# Fitting a nanobody to an IS110 family transposase

The target is an IS110 family transposase from Hyphomicrobiales, and the sequence used here may represent a single domain. Its binding site combines a helical surface with a nearby loop and strand, offering nonpolar side chains, charged groups and exposed backbone.

Target sequence: MTTGDRPELKPVNVGAAAIDIGSKMHMAAVNPACTDIPVRTFGTFTEDLHHLTDWFKACGVTSVAMESTGVYWIPVYEILEQRGFEVILVNARYAKNVPGRKSDVSDAAWLRQLHSYGLLRGSF

The binder is a nanobody of 115 residues, with three variable loops, CDR1 to CDR3, supported by a framework.

Starting binder sequence: QVQLVESGGGLVQAGGSLRLSCAASGFTLSDYPTAWYRQAPGKEREWVAAILPRSGSTKYADSVKGRFTISRDNAKNTVYLQMNSLKPEDTAVYYCYVPRRDDYWGQGTQVTVSA

Co-folded model of the target and the binder:
């Protein structure tokens, strides 16, 4: 918020979050302006998913992007919808092909960044 | 040694008001998001409201919009939940929650709304 602070792309989804779905754990990312720890790891059991959604709600998340690889995303999708989040299921190929990813950015943080700029389309 | 202490719960008639407090020690509340949750017996924990760091932008569950107001007093390192027009379905234990490095939850304060 200073003179000269003008991004070339304007975020359209300030409440954007993302989840990198795994079989044993999920990695979730929120807007780094919200917290010093914008990327966290969660277990895959129902109580872990409730903790993840508690964190998302506290951070002002409204819309969540995640890849729909395999079947492990299904319980996450269900609890997110039940808790009132918009959920965007994305193709992993599209996210990997978007240029400009910094080498030190996690998959979850990269996906969130793409979502925050409106660069993702749901595939469901 | 981080602590969150809720207070302000009690018994109130439907249509009444209560103000809950969540006082923090060991860190600066305004640097982190703070949220209120509630849990009625036999039900899952339900998000109620959140206030974001620094700017103080607020968000509310649909069930409480227009009736509840979350706010923060930075000088007292305290977050409040003003609850107006209370209904019996608002009866629950209310918890404050701050996600820092670890998740911090208060002990909870009981709110009971009688008909």
């Amino acid at each position: 918020m200073t003179t000269g602070d003008r991004p070339e792309l304007k975020p359209v989804n300030v409440g954007a979050a993302a989840i990198d779905i795994g079989s044993k754990m999920h990695m979730a990312a929120v807007n780094p302006a919200c917290t010093d720890i914008p990327v966290r790891t969660f277990g895959t059991f129902t109580e872990d998913l409730h903790h993840l959604t508690d964190w998302f709600k506290a951070c002002g998340v409204t819309s969540v992007a995640m890849e729909s690889t395999g079947v492990y995303w299904i319980p996450v999708y269900e609890i997110l919808e039940q808790r009132g989040f918009e959920v965007i299921l994305v193709n992993a190929r599209y996210a990997k092909n978007v240029p400009g990813r910094k080498s030190d950015v996690s998959d979850a943080a990269w996906l969130r960044q793409l979502h925050s700029y409106g660069l993702l389309r749901g595939s469901f | 040694q981080v602590q969150l202490v809720e207070s302000g719960g009690g018994l109130v008639q439907a249509g009444g008001s209560l103000r809950l407090s969540c006082a923090a020690s060991g860190f600066t509340l305004s640097d982190y998001p703070t949220a209120w949750y509630r849990q009625a017996p036999g039900k899952e924990r339900e998000w109620v409201a959140a206030i974001l760091p620094r700017s103080g932008s607020t968000k509310y569950a649909d069930s409480v919009k227009g009736r509840f107001t979350i706010s923060r007093d930075n000088a007292k390192n305290t977050v409040y939940l003003q609850m107006n027009s209370l209904k019996p379905e608002d009866t629950a234990v209310y918890y404050c929650y701050v996600p820092r490095r670890d998740d911090y939850w208060g002990q909870g304060t009981q709110v009971t709304v009688s008909a």

Residues are numbered sequentially along each chain, without an antibody numbering scheme. All structures and binding effects here are computed, and none is measured. Each variant is built on the best design so far, called the reference, and is compared with it.

## CDR3 and the target helix

The first variant changes binder tyrosine 97 to methionine and proline 99 to methionine, both in CDR3. In the starting design, Tyr97 lies against target Asp54, Trp55 and Ala58, while Pro99 rests on the same Trp55 and Ala58. Carrying these replacements, the binder is predicted to be greatly impaired in binding. It cannot be placed reliably on the target, so its new contacts are unknown. Exchanging two rings for flexible chains may loosen the fit against the helix, although the effects of the two replacements cannot be separated. The starting design remains the reference.

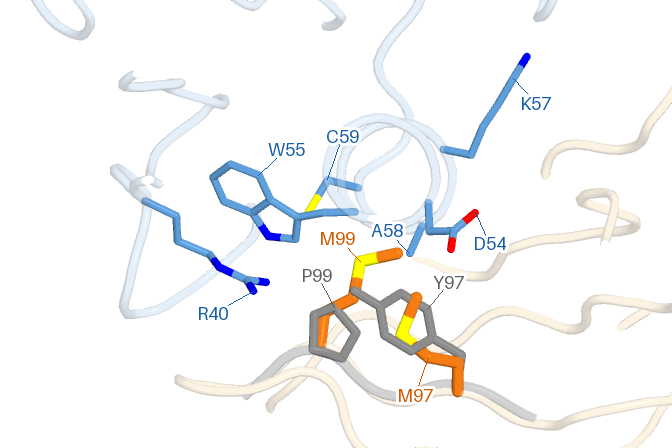
Methionines 97 and 99 are laid onto the earlier pose near target Asp54, Trp55 and Ala58, with old side chains in gray, new ones in orange and target residues in blue. Only one of the repeated predictions is pictured each time, with dashes for its possible hydrogen bonds; a bond that most other predictions lack is treated as absent in the text.

The next variant changes binder aspartate 31 to serine in CDR1 and tyrosine 97 to phenylalanine. Asp31 has no lasting contact with the target, whereas Tyr97 meets target Asp54, Trp55 and Ala58. This variant is predicted to be a better binder than the reference, and both replacements are carried forward. Phe97 still touches target Asp54 and Ala58 but no longer Trp55, Ser31 has no regular partner, and binder Leu52 gains contact with target Cys34. The helix may suit an aromatic ring with no hydroxyl to desolvate, or the removal of a negative charge from CDR1 may help. Either replacement could be responsible.

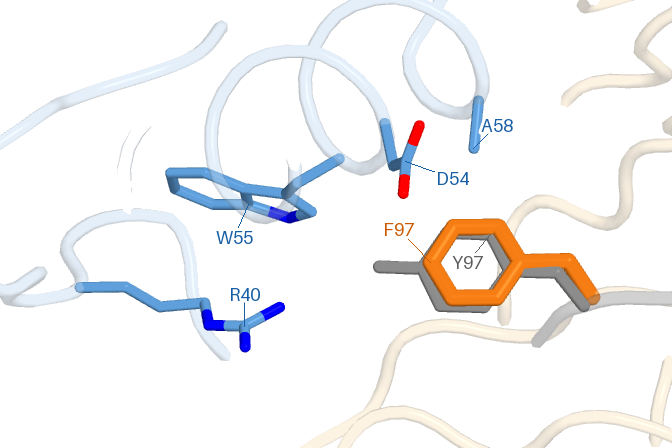
Tyrosine 97 to phenylalanine is shown with target Arg40, Asp54, Trp55 and Ala58.

Further along CDR3, binder arginine 100 is changed to leucine. The arginine only grazes target Ile37 and Arg40. This replacement likely makes the nanobody a much looser binder, and it is not kept. No dependable bound arrangement emerges. The slight contacts of Arg100 do not explain so large a loss, which suggests a role in shaping the loop.

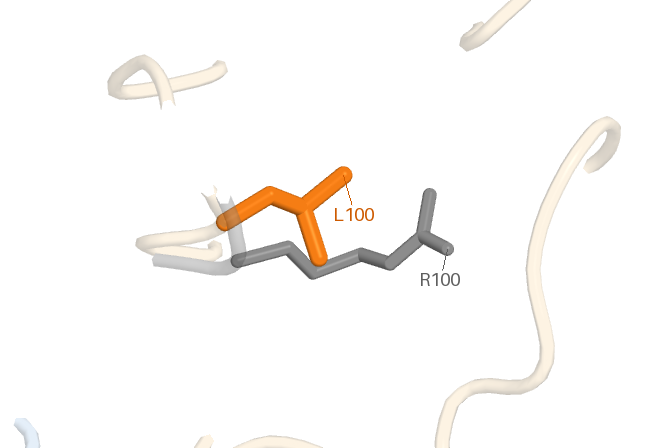
Arginine 100 to leucine is shown, with no target residue near enough to draw.

Next, binder proline 99 is changed to tyrosine, at the point where CDR3 rests on target Trp55 and Ala58. This yields a binder expected to grip the target far less firmly than the reference, so proline stays. The modelled complex is too uncertain to assign contacts. Proline is compact and restricts the backbone, so tyrosine may both crowd the helix and relax a useful bend.

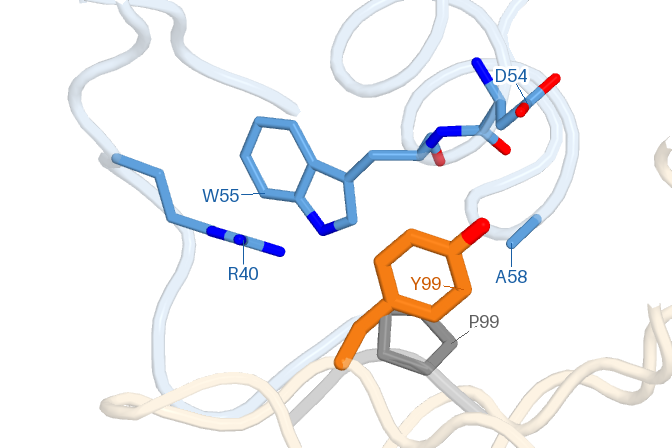
Proline 99 to tyrosine is shown beside target Arg40, Asp54, Trp55 and Ala58.

Another variant changes binder arginine 100 to glutamine, putting a neutral polar group where arginine brushes target Ile37 and Arg40. There is reason to expect that this makes binding much weaker, and the reference stands. The binder finds no well-defined position on the target. Since glutamine fares poorly as leucine does, polarity alone seems unable to substitute for the length or charge of arginine.

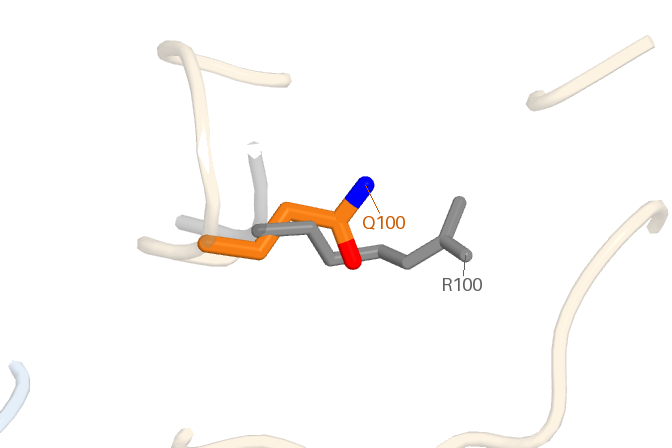
Arginine 100 to glutamine is laid onto the earlier pose, with no target residue close enough to appear.

## CDR2 and CDR3 around the target loop

In CDR2, binder arginine 54 is changed to tyrosine. The arginine donates a hydrogen bond to the backbone of target Ala33. With tyrosine here, predicted binding is severely impaired, and Arg54 is retained. There is no trustworthy model of the new contacts. A long, flexible arginine can bring its donors to a backbone carbonyl, a geometry that a rigid phenol may be unable to copy.

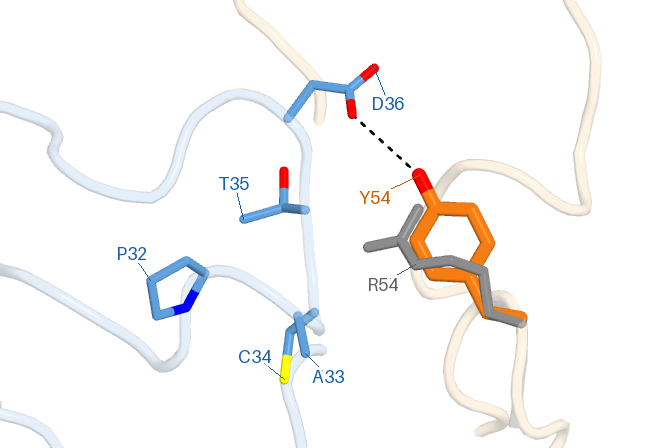
Arginine 54 to tyrosine is shown along the target segment from Pro32 to Asp36.

Back in CDR3, binder arginine 100 is changed to glutamate, reversing the charge of a residue in marginal contact with target Ile37 and Arg40. This variant is computed to be a far worse binder than the reference and is set aside. Its placement is unresolved. Repulsion from target Arg40 is conceivable, but the neutral replacements also do badly, so loss of the arginine itself is the simpler inference.

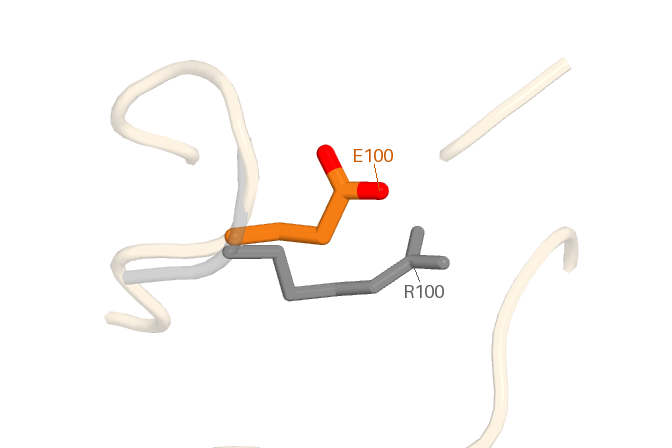
Arginine 100 to glutamate is shown, with no target residue within drawing distance.

A paired replacement in CDR2 changes binder leucine 52 to threonine and arginine 54 to valine. Leu52 sits against target Cys34 and Cys59, and Arg54 bonds to the backbone of target Ala33. Together they yield a binder predicted to hold the target much less firmly, and neither is kept. The complex has no convincing arrangement. Threonine offers the cysteines less nonpolar surface, and a valine side chain cannot form hydrogen bonds, so either change or both may be at fault.

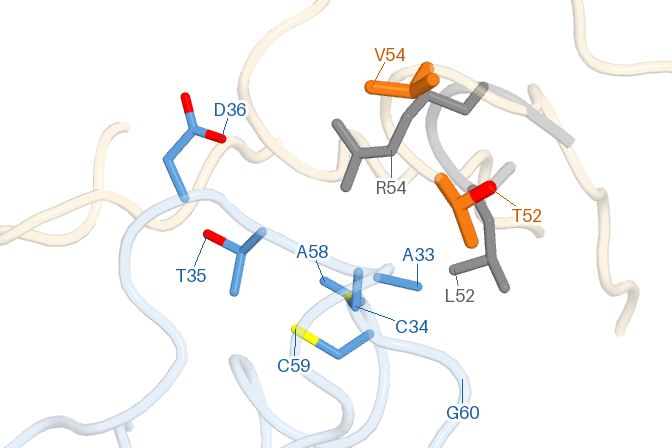
Leucine 52 to threonine and arginine 54 to valine are shown near target Ala33, Cys34, Asp36 and Cys59.

In CDR3, binder arginine 100 to glutamate is now combined with aspartate 103 to tryptophan. Arg100 lightly touches target Ile37 and Arg40, while Asp103 forms a salt bridge with that same Arg40. Binding is expected to become far weaker, leaving the reference unchanged. No new contacts can be read with confidence. Tryptophan cannot preserve the salt bridge, but Glu100 alone already causes a large predicted loss, so the cost of replacing Asp103 remains unknown.

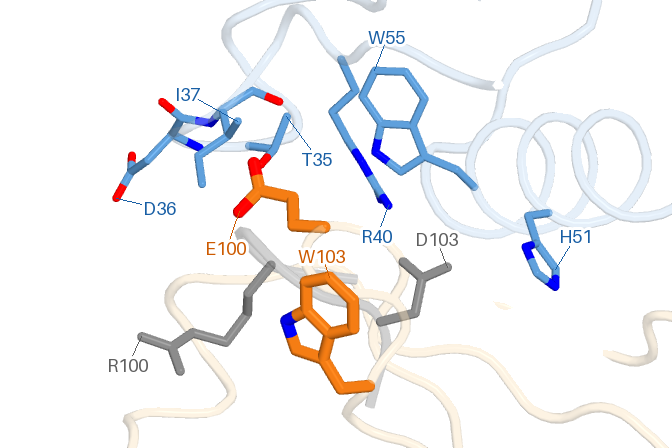
Glutamate 100 and tryptophan 103 are laid onto the earlier pose near target Ile37, Arg40, His51 and Trp55.

## Around target Ala58

Binder proline 99, which meets target Trp55 and Ala58, is next changed to histidine. This likely makes the nanobody a far looser binder than the reference, and it is dropped. Where the variant would sit is unclear. Histidine is smaller than tyrosine but still bulkier than proline, and it probably lacks the backbone restraint this loop needs.

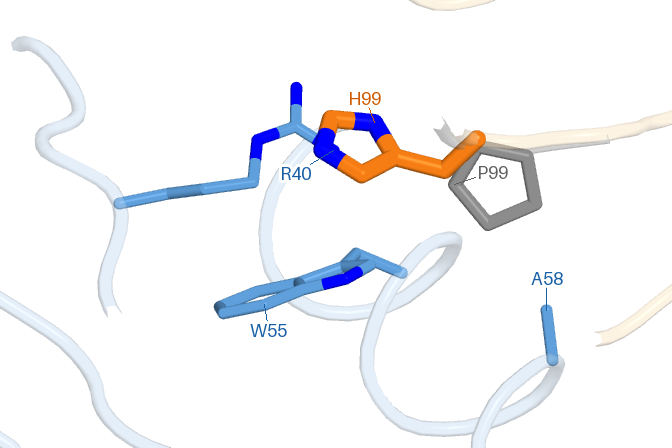
Proline 99 to histidine is laid onto the earlier pose beside target Arg40, Trp55 and Ala58.

Changing binder proline 99 to leucine presents an aliphatic side chain to the same target Trp55 and Ala58. With leucine, the binder is predicted to be greatly impaired, so Pro99 remains. Again no reliable complex emerges. Aromatic, polar and aliphatic replacements all fare badly here, suggesting that the compact shape or rigidity of proline matters more than hydrophobicity alone.

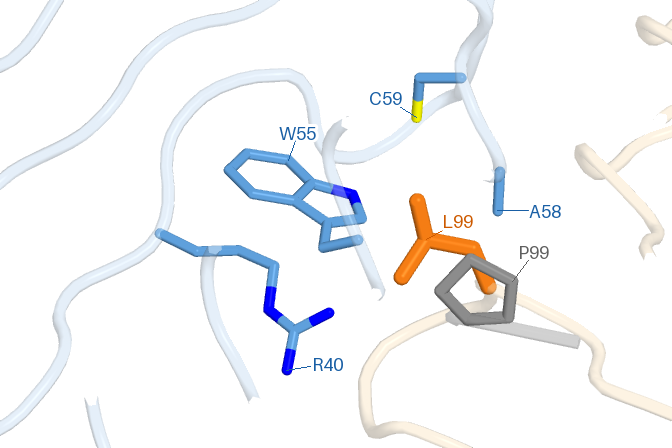
Proline 99 to leucine is laid onto the earlier pose near target Arg40, Trp55, Ala58 and Cys59.

In CDR2, binder alanine 50 is changed to glycine, removing a methyl group that touches target Ala58. This variant is predicted to be a better binder and becomes the reference. Gly50 has no persistent target contact. Binder Ala35 also loses touch with target Ala58, and binder Tyr37 gives up both its packing against target Asp54 and its hydrogen bond to that residue's backbone.

In exchange, binder Ser31 forms a hydrogen bond to target Asp36, binder Tyr32 meets target Ile37, and binder Arg54 bonds to the backbone of target Pro32. Removing the methyl may let the nanobody settle toward the target loop. A small replacement can thus redistribute contacts across an interface.

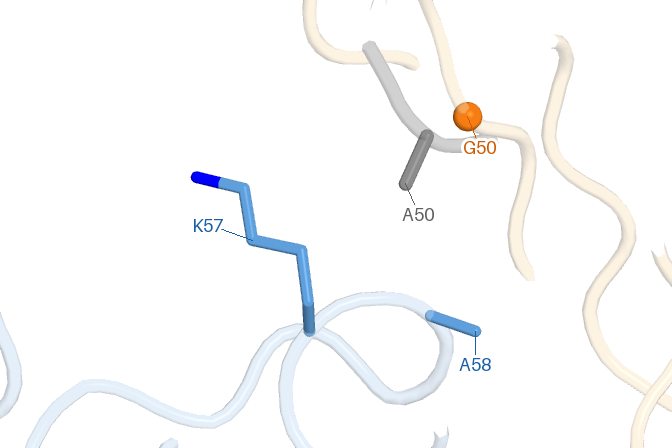
Alanine 50 to glycine is shown with target Lys57 and Ala58.

## Along the target from Pro32 to Arg40

The next variant changes binder tyrosine 32 to threonine in CDR1 and arginine 54 to glutamine in CDR2. Tyr32 lies against target Asp36 and Ile37. Arg54 now bonds to the backbone of target Pro32 and Ala33 and forms a salt bridge with Asp36. The pair likely makes binding much looser and is not adopted. The bound position is uncertain. Threonine covers less surface than tyrosine, and glutamine lacks the reach and charge of arginine, but their shares of the loss cannot be told apart.

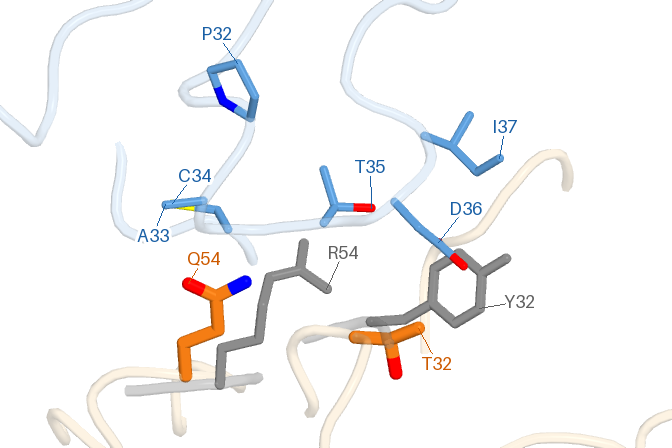
Tyrosine 32 to threonine and arginine 54 to glutamine are shown along target Pro32 to Ile37.

Binder arginine 54 to tyrosine is then tried in the Gly50 background, where the arginine engages target Pro32, Ala33 and Asp36. It yields a binder expected to grip far less firmly than the reference, so arginine stays. No credible placement results. The same outcome in two backgrounds supports the inference that this target segment favors a long, positively charged hydrogen bond donor.

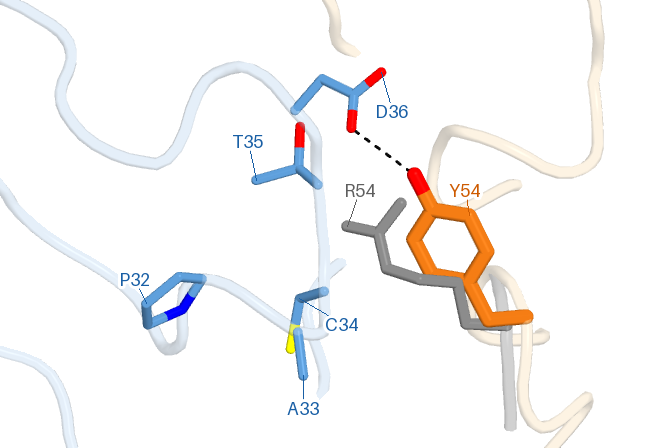
Arginine 54 to tyrosine is shown with target Pro32, Ala33, Cys34, Thr35 and Asp36.

In CDR3, binder aspartate 102 is changed to asparagine, neutralizing a side chain that only skims target Arg40. There is reason to expect much weaker binding, and the replacement is discarded. Asn102 makes similarly faint contact with Arg40, while binder Ser31 loses its hydrogen bond to target Asp36. The local contacts do not explain the size of the effect. The negative charge may attract Arg40 from a distance or help organize CDR3.

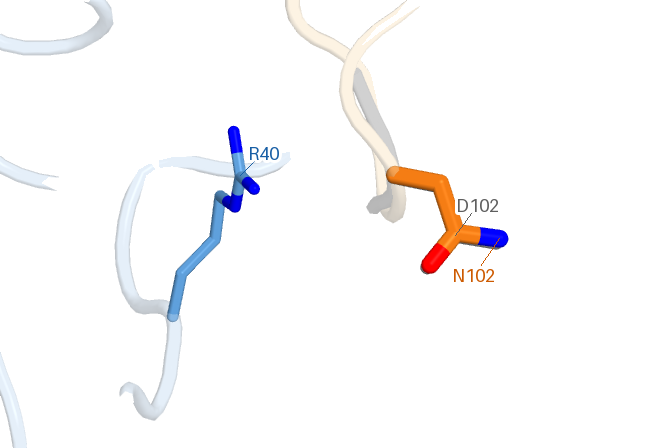
Aspartate 102 to asparagine is shown beside target Arg40.

In CDR2, binder proline 53, which rests against target Cys34, is changed to alanine. Carrying this replacement, the binder is improved in predicted binding and becomes the reference. Ala53 keeps the contact and adds a hydrogen bond between its own backbone and that of Cys34. Proline has no backbone NH to donate, so alanine probably helps by supplying one while remaining small.

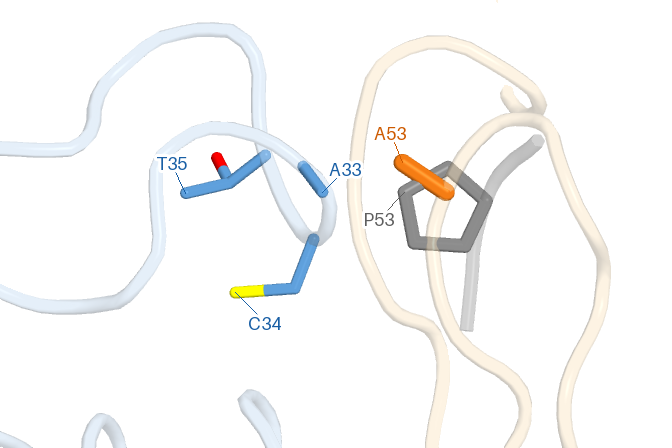
Proline 53 to alanine is shown with target Ala33, Cys34 and Thr35.

## The whole interface

The best design carries aspartate 31 to serine, alanine 50 to glycine, proline 53 to alanine and tyrosine 97 to phenylalanine. It is predicted to bind far better than the starting design, although confidence in its modelled interface is only moderate.

Final binder sequence: QVQLVESGGGLVQAGGSLRLSCAASGFTLSSYPTAWYRQAPGKEREWVAGILARSGSTKYADSVKGRFTISRDNAKNTVYLQMNSLKPEDTAVYYCFVPRRDDYWGQGTQVTVSA

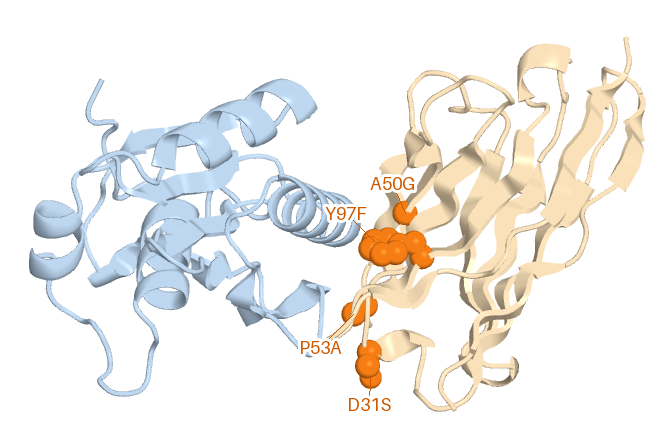
The final complex is shown with the target in pale blue, the binder in pale orange and side chains that differ from the start as orange spheres.

Against the target helix from Asp54 to Cys59, the predictions favor closely fitting nonpolar side chains. Binder Phe97 and Pro99 meet target Ala58 and its neighbors, supported by binder Pro33, Trp47 and Leu52. Glycine is preferred to alanine at binder position 50, even at the price of some helix contacts.

Along target Pro32 to Ile37, they favor hydrogen bonding, much of it to backbone. This calls for a small residue with a free backbone NH at binder position 53 and arginine at 54. Binder Ser31 supplies a small polar partner for target Asp36, and binder Tyr32 an aromatic surface for Asp36 and Ile37, though neither position is varied alone.

Near target Arg40, the predictions favor keeping the charges of CDR3. Binder Asp103 makes the salt bridge, and the backbones of binder Arg100 and Arg101 provide hydrogen bonds. The changes to avoid are larger residues in place of binder Pro99, replacement of binder Arg54 or Arg100, and neutralization of binder Asp102. As the last two positions suggest, a side chain with little direct contact is not necessarily free to change.